User: The target is a rhodanese domain-containing protein from Gammaproteobacteria, possibly just one domain of it: MLKTIPEVIAQARKSLTIMTVEEAMLLAKQENGVIIDVREPSEYAEKSAEGTINIPRGLLEMKMLQMYPNEAQPIFLHCATGARAIFSAEQLKRVGYLNVSVITSTLDDICNAWC

The starting design is a minibinder of 94 residues: SMNRVMRIKRLVIAYMKEKDPDEEKEQKMILKVIREAIRNARKEMKELLAEEDDSPEKRMMLMMLRPMLKMLKMREKHQLKVMKRKARERKARQ

Co-folded model of the target and the binder:
Amino acid sequence: MLKTIPEVIAQARKSLTIMTVEEAMLLAKQENGVIIDVREPSEYAEKSAEGTINIPRGLLEMKMLQMYPNEAQPIFLHCATGARAIFSAEQLKRVGYLNVSVITSTLDDICNAWC
Amino acid sequence: SMNRVMRIKRLVIAYMKEKDPDEEKEQKMILKVIREAIRNARKEMKELLAEEDDSPEKRMMLMMLRPMLKMLKMREKHQLKVMKRKARERKARQ
Repeated sequence: MLKTIPEVIAQARKSLTIMTVEEAMLLAKQENGVIIDVREPSEYAEKSAEGTINIPRGLLEMKMLQMYPNEAQPIFLHCATGARAIFSAEQLKRVGYLNVSVITSTLDDICNAWC
Repeated sequence: SMNRVMRIKRLVIAYMKEKDPDEEKEQKMILKVIREAIRNARKEMKELLAEEDDSPEKRMMLMMLRPMLKMLKMREKHQLKVMKRKARERKARQ
């Protein structure tokens, strides 16, 4: 039987590190982490936080392995509402990244914190 | 859960390294994160203490959380003192 999106998100959150943008900013600063916006490039061009890197979901694993070939690299993922970032976190953990976090703050809060 | 406890530990370590920033926006952000960590640590301890089983995992998590909560409270007091001092300095310059 097919699952609903809310069911999939609820289950995925149990095994993921979830945080606010404020927590992520502190941790990324102290740990030399990277903040990745997994939205499409057109969304990033319209509104995005300074200091983030845009890698859409379709390219994520390949680009991340190319750019950050260290399994211990702290990675903080966000999108607009959290769902795409949650799925992305699952895939990056599957690839072998040991330190993956999801920012569940709204896009507006993320942009305000970085601007 | 252990994931939540480890996240609190990670934040405590990060706070120990953080310099006192001069900008009011950063000061408020740090205080907000410290207070959220305190609230999360208290919530986790309450949930663990409500568990009837006294497993080795429960005991280990409580042993980690108690000193972390103490350190977070000390860090909160420090942050409030910094923010008070910086606010007085801004007024004195006006």

Where do the two meet?

Expert: The binder's first two helices lie against a target helix that offers nonpolar Met25, Leu26 and Leu27 among charged Glu22, Glu23, Lys29 and Glu31. The structures are computed rather than measured, so every effect on binding is a prediction.

User: What does the substitution M29W do to the binder?

Expert: Met29, in the binder's second helix, rests against target Glu22 and Met25. The variant underperforms the start in silico, so the start remains the working design. No reliable binding pose emerges, possibly because the rigid indole is too bulky for a spot that suits flexible methionine.

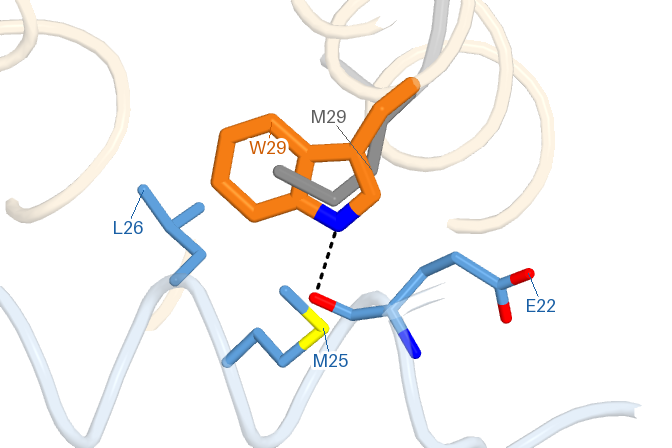
M29W beside target Glu22, Met25 and Leu26, with the old side chain gray, the new one orange and target residues blue. Only one of the repeated predictions is pictured each time, with dashes for its possible hydrogen bonds; some don't hold up in repeat predictions, and the text doesn't count them.

User: And R10K, in the first helix?

Expert: Binder Arg10 lies against target Leu27 and Glu31, forming a salt bridge to Glu31 and a hydrogen bond to Asn99. Predicted binding is far weaker with lysine, and the complex cannot be modeled with confidence. Since the charge is preserved, arginine's reach and its several hydrogen bond donors probably matter.

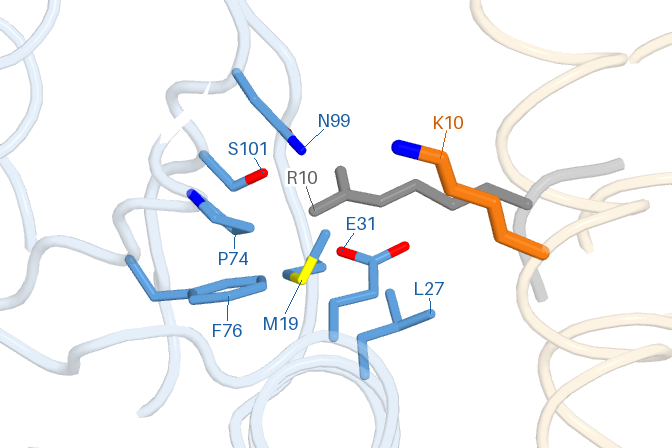
R10K among target Leu27, Glu31, Phe76 and Asn99.

User: What about N3I together with E18V?

Expert: Binder Asn3, early in the first helix, has no stable partner. Glu18, in the following loop, touches target Leu26, pairs with Lys29 and hydrogen bonds to Gln30. The variant scores above the start and becomes the working design. Ile3 now meets target Ser15, while Val18 leans on Gln30. Added nonpolar contact may be responsible, though this pair cannot show which substitution counts.

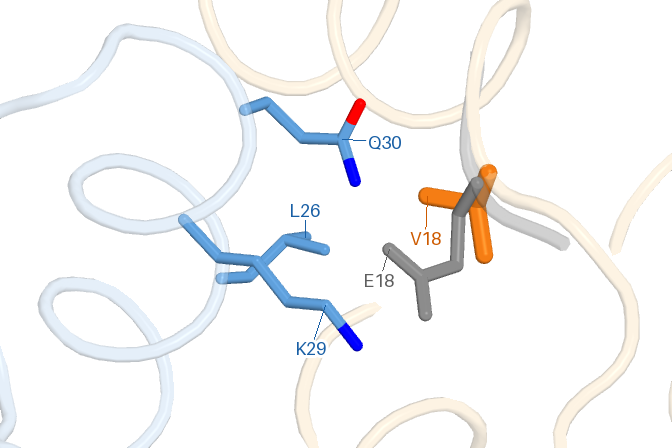
E18V near target Leu26, Lys29 and Gln30.

User: How does R10K fare on this new background?

Expert: Here binder Arg10 has its earlier contacts, and also touches target Phe76 and hydrogen bonds to Ser101. The predicted effect is again strongly negative, with no dependable pose. Lysine's single amino group presumably cannot span the polar partners that a broad guanidinium group can.

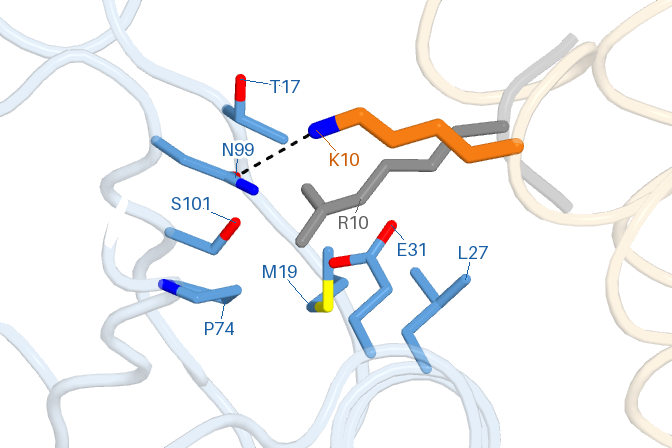
R10K with target Leu27, Glu31, Asn99 and Ser101.

User: Suppose the second helix takes E26H and K32R.

Expert: Binder Glu26 forms a salt bridge with target Lys29, and binder Lys32 lies along target Glu22 and pairs with its charge. This variant scores below the working design. Arg32 keeps the bridge but not the packing, His26 has no lasting contact, and binder Lys25 loses its hydrogen bond to the backbone of target Asn112. Any of these losses could contribute.

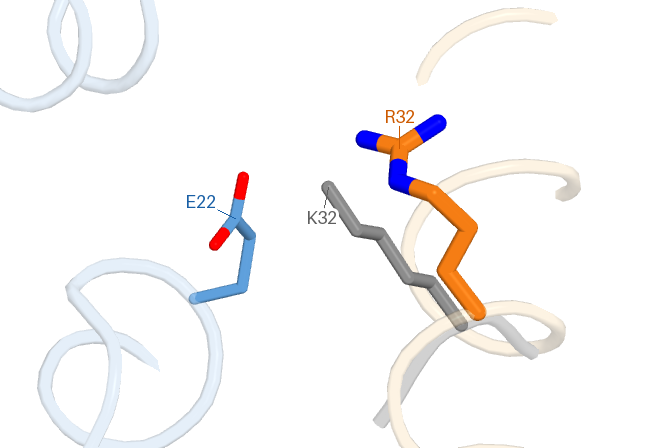
K32R next to target Glu22.

User: What happens with R7H and E36R?

Expert: In the binder's first helix, Arg7 touches target Thr17 and Met19, hydrogen bonds to the Ile18 backbone and forms a salt bridge with Glu23. Binder Glu36, in the second helix, only grazes that glutamate. The pair outperforms the working design in silico by a wide margin and is carried forward. His7 still touches Thr17 and Met19 and hydrogen bonds to Glu23, while Arg36 rests on target Thr20 and bridges to Glu23. Removing an acid beside an acid plausibly helps, as may the compact histidine, but their shares are unresolved.

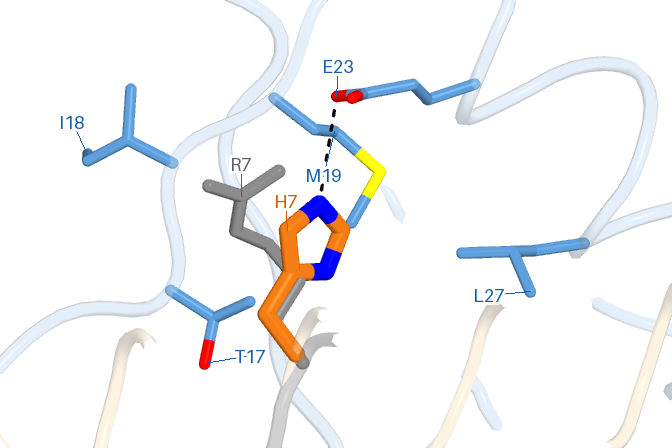
R7H beside target Thr17, Ile18, Met19 and Glu23.

User: And E23D with D53E?

Expert: The binder's own Glu23 and Asp53 sit in loops, without persistent target contacts. Predicted binding is essentially unchanged, and the pair is not kept. Neither new residue engages the target, which likely explains it, although binder Ala14 picks up a contact with target Gln30.

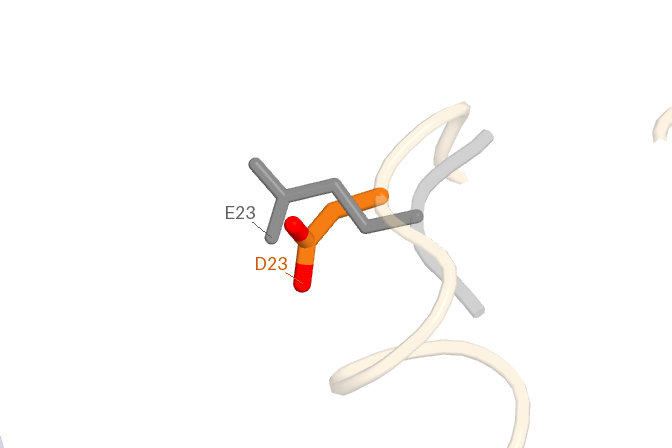
E23D in the binder, with no target residue close enough to draw.

User: What if V18E restores the original loop residue?

Expert: In the current working design, Val18 has no steady hold on the target. The variant scores about level, so valine stays. Glu18 regains its contacts with target Leu26, Lys29 and Gln30, and binder Ala14 touches Gln30. The polar bonds may only repay the cost of shedding water. This hints that Ile3 mattered more in the earlier pair, though the background has changed.

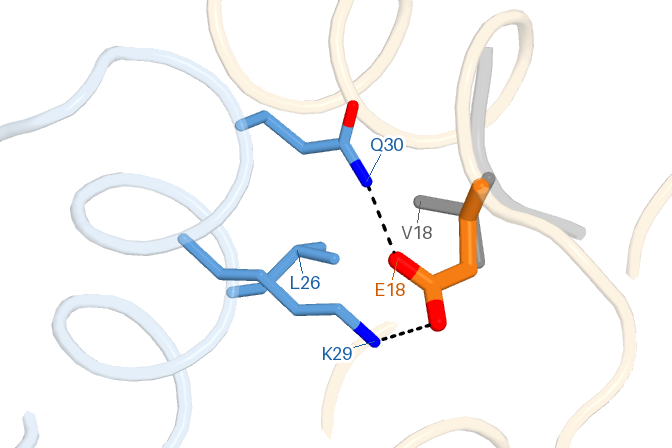
V18E facing target Leu26, Lys29 and Gln30.

User: How about H7N and K32D?

Expert: Binder His7 engages target Thr17, Met19 and Glu23, while Lys32 pairs with target Glu22. The combination is predicted to be harmful. Asn7 retains only Thr17, Asp32 disengages, and binder Met29 loses touch with target Met25. Both reduced packing and a negative charge near Glu22 are plausible causes.

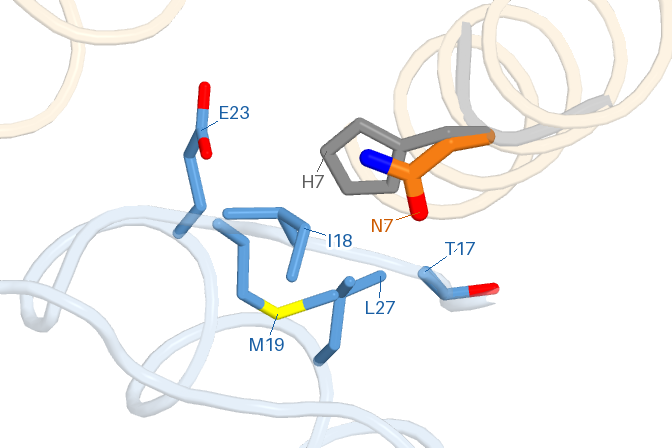
H7N near target Thr17, Met19 and Glu23.

User: What does E26D do by itself?

Expert: Binder Glu26 now only brushes target Lys29. The substitution is predicted to be harmless, but offers no gain and is not adopted. The shorter aspartate makes no regular contact, suggesting that this marginal interaction contributes little.

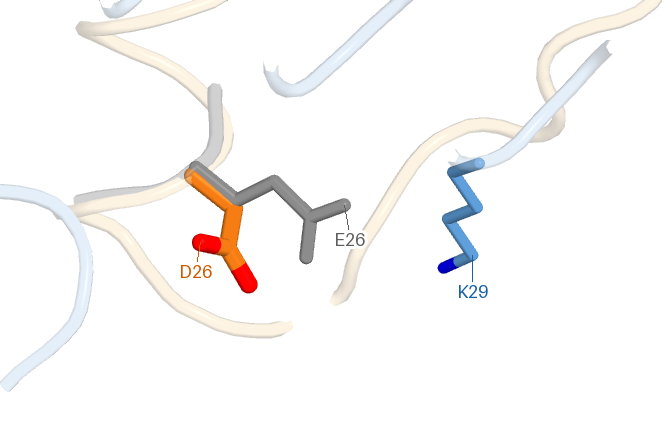
E26D with target Lys29.

User: And R10W with K17S, both in the first helix?

Expert: Binder Arg10 touches target Leu27 and Phe76 and bonds to Glu31, Asn99 and Ser101, while Lys17 just reaches target Gln30. The variant scores far below the working design. Trp10 lies against target Met19, Leu27, Glu31 and Phe76 and hydrogen bonds to Glu31, and Ser17 hydrogen bonds to Gln30. These contacts apparently cannot replace the salt bridge and the bonds to Asn99 and Ser101, although K17S may share the blame.

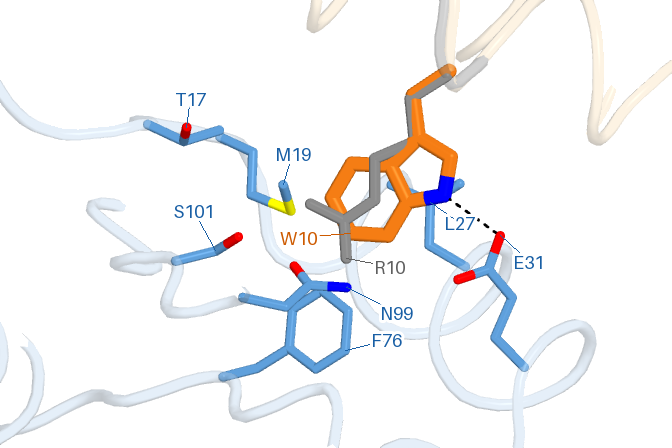
R10W among target Met19, Leu27, Glu31 and Phe76.

User: What comes of I3H plus L11F?

Expert: Binder Ile3 touches target Ser15, and Leu11, further along the same helix, sits against target Glu23 and Leu27. Predicted binding is much weaker. His3 loses Ser15, and although Phe11 keeps leucine's partners, binder His7 loses its bond to Glu23 and Arg10 its contact with target Phe76. The larger ring may displace its neighbors, but its effect is not separated from that of I3H.

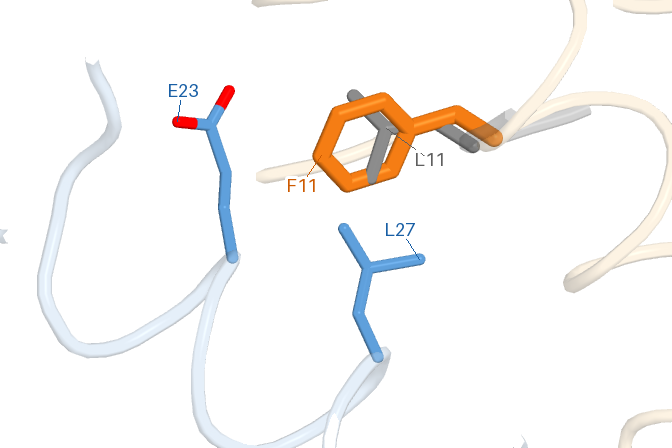
L11F against target Glu23 and Leu27.

User: What about Y15L?

Expert: Tyr15, late in the binder's first helix, rests on target Leu26. The predicted effect is positive, and this becomes the working design. Leu15 keeps that contact, and binder Val18 now reaches Leu26 too. A smaller aliphatic side chain probably lets this part of the binder settle more closely around the target leucine.

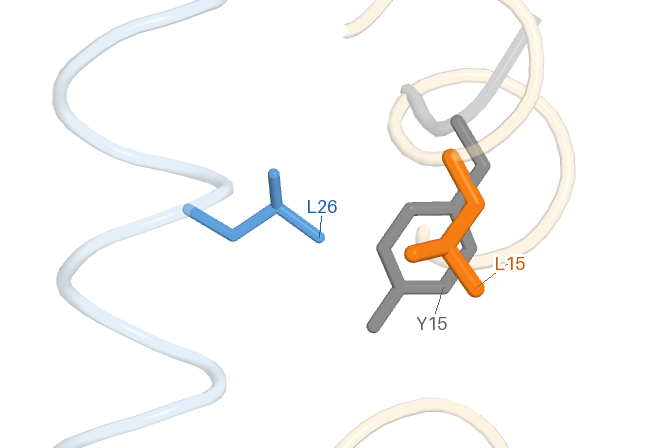
Y15L beside target Leu26.

User: How do L11Y and R36Y fare together?

Expert: Binder Leu11 contacts target Glu23 and Leu27, while Arg36 touches target Thr20 and pairs with Glu23. The variant underperforms severely in silico. Both tyrosines keep those neighbors, and Tyr11 adds a hydrogen bond to Glu23, but the salt bridge goes. Binder Ile3 also loses target Ser15, and His7 loses target Met19 and its bond to Glu23. As with phenylalanine, a ring at position 11 may unseat the first helix, though R36Y could contribute.

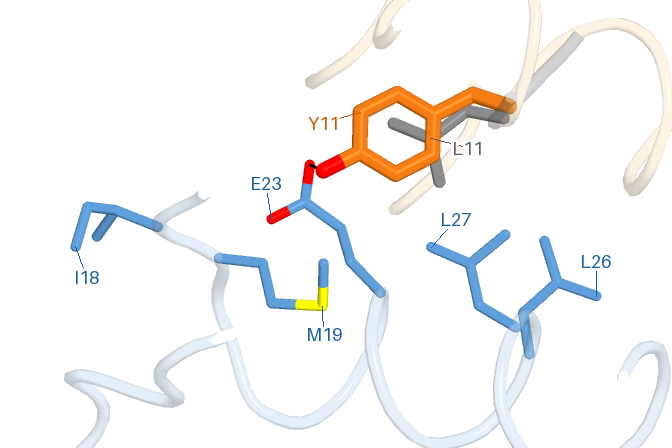
L11Y near target Met19, Glu23, Leu26 and Leu27.

User: And H7Y with L49E?

Expert: Binder His7 touches target Thr17 and Met19 and bonds to Glu23, whereas Leu49, in the second helix, has no consistent target contact. The predicted effect is negative. Tyr7 makes the same contacts as histidine and Glu49 gains none, so the contacts do not explain the result.

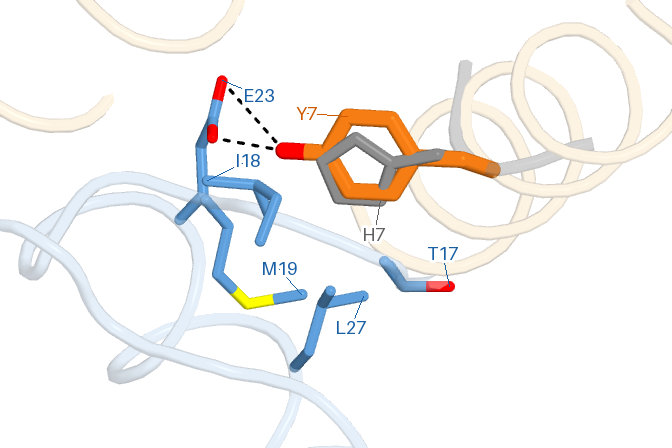
H7Y with target Thr17, Met19 and Glu23.

User: What do M29Q and R36K do?

Expert: Binder Met29 lies on target Glu22 and Met25, and Arg36 engages target Thr20 and Glu23. Predicted binding is about the same, so the working design stands. Gln29 preserves the packing and adds a hydrogen bond to the backbone of target Ala113, while Lys36 keeps only Thr20. Either both changes are tolerated or a gain offsets a loss.

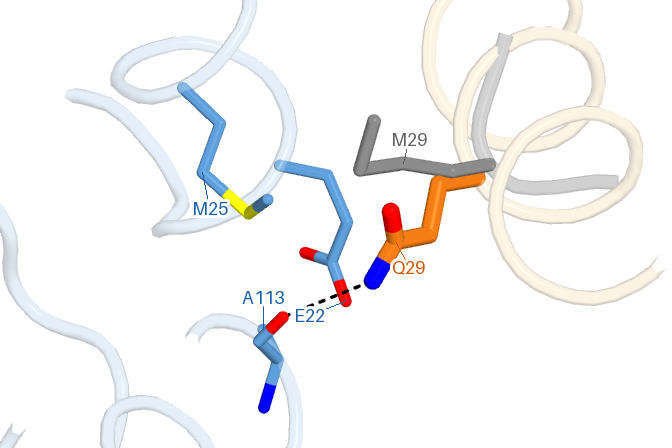
M29Q beside target Glu22, Met25 and Ala113.

User: Suppose the binder takes A14H and V18Y.

Expert: Ala14, in the first helix, and Val18, in the loop, both touch target Leu26. The variant scores on a par with the working design and is not carried forward. His14 meets target Leu27, Gln30 and Glu31, hydrogen bonding to Glu31. Tyr18 touches target Leu26 and Gln30 and bonds to Lys29, which also pairs with binder Glu26. This edge seems to accommodate larger residues without rewarding their extra contacts.

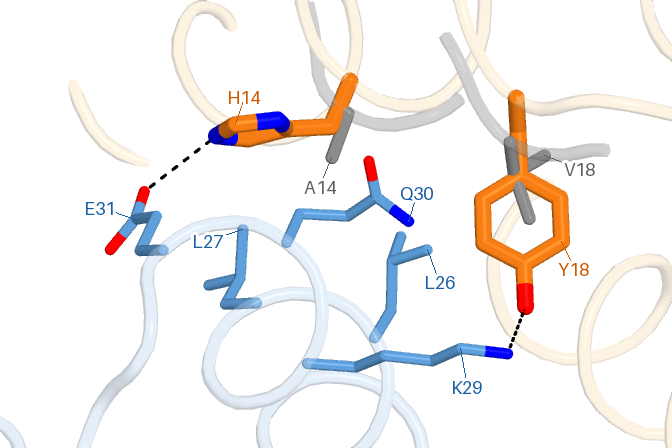
A14H and V18Y near target Leu26, Leu27, Lys29, Gln30 and Glu31.

User: What about R36N alone?

Expert: Binder Arg36 rests on target Thr20 and forms a salt bridge with Glu23. Asparagine is predicted to be harmless, with no advantage, so arginine stays. Asn36 simply hydrogen bonds to Glu23. A positive charge therefore looks dispensable here, and the earlier large gain may owe more to removing Glu36 or introducing His7.

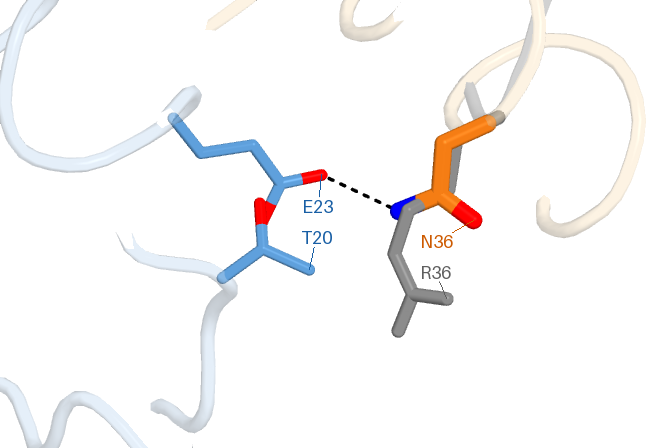
R36N next to target Thr20 and Glu23.

User: And R10L with L11R?

Expert: Binder Arg10 bonds to target Glu31, Asn99 and Ser101 and touches Leu27 and Phe76, while Leu11 sits on target Glu23 and Leu27. The exchange is predicted to be very harmful. It yields no trustworthy pose from which to read contacts. The composition is unchanged, so the likely lesson is that charge and nonpolar packing each need their exact place.

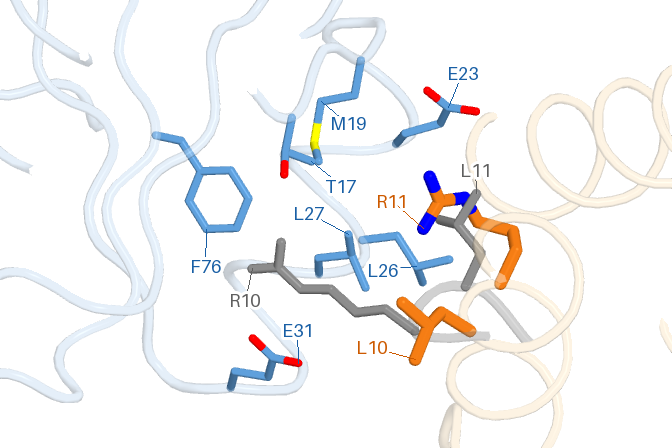
R10L and L11R among target Glu23, Leu27, Glu31 and Phe76.

User: Which design is best overall?

Expert: The one carrying N3I, R7H, Y15L, E18V and E36R. Its predicted binding is far stronger than the start's, and its interface is modeled with confidence.

Its sequence is: SMIRVMHIKRLVIALMKVKDPDEEKEQKMILKVIRRAIRNARKEMKELLAEEDDSPEKRMMLMMLRPMLKMLKMREKHQLKVMKRKARERKARQ

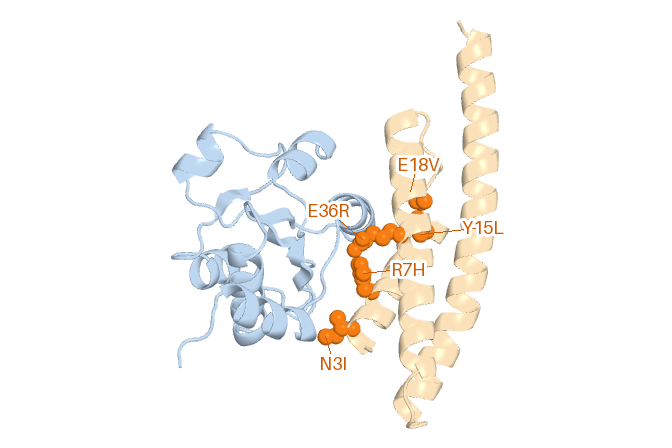
The whole final complex, with the target pale blue, the binder pale orange and side chains that differ from the start as orange spheres.

User: So what does this target want from a binder?

Expert: Most clearly, the predictions favor arginine at binder position 10, reaching target Glu31, Asn99 and Ser101. Even lysine is a poor stand-in. They also favor aliphatic packing, with binder Leu11 on target Glu23 and Leu27, and Leu15 on target Leu26. Binder His7 against target Thr17, Met19 and Glu23, and Ile3 against target Ser15, look useful too, although positions 3, 7 and 11 change only in paired substitutions.

On the binder's second helix, the predictions favor a slender, flexible residue at 29 against target Glu22 and Met25, probably lysine at 32 beside Glu22, and a positive or neutral polar residue at 36 near Glu23. Binder positions 14 and 18 appear permissive. The things to avoid are replacing Arg10, tryptophan at 29 and, on the evidence of paired changes, aromatic rings at 11 and acids at 32 or 36, where they face the target's glutamates.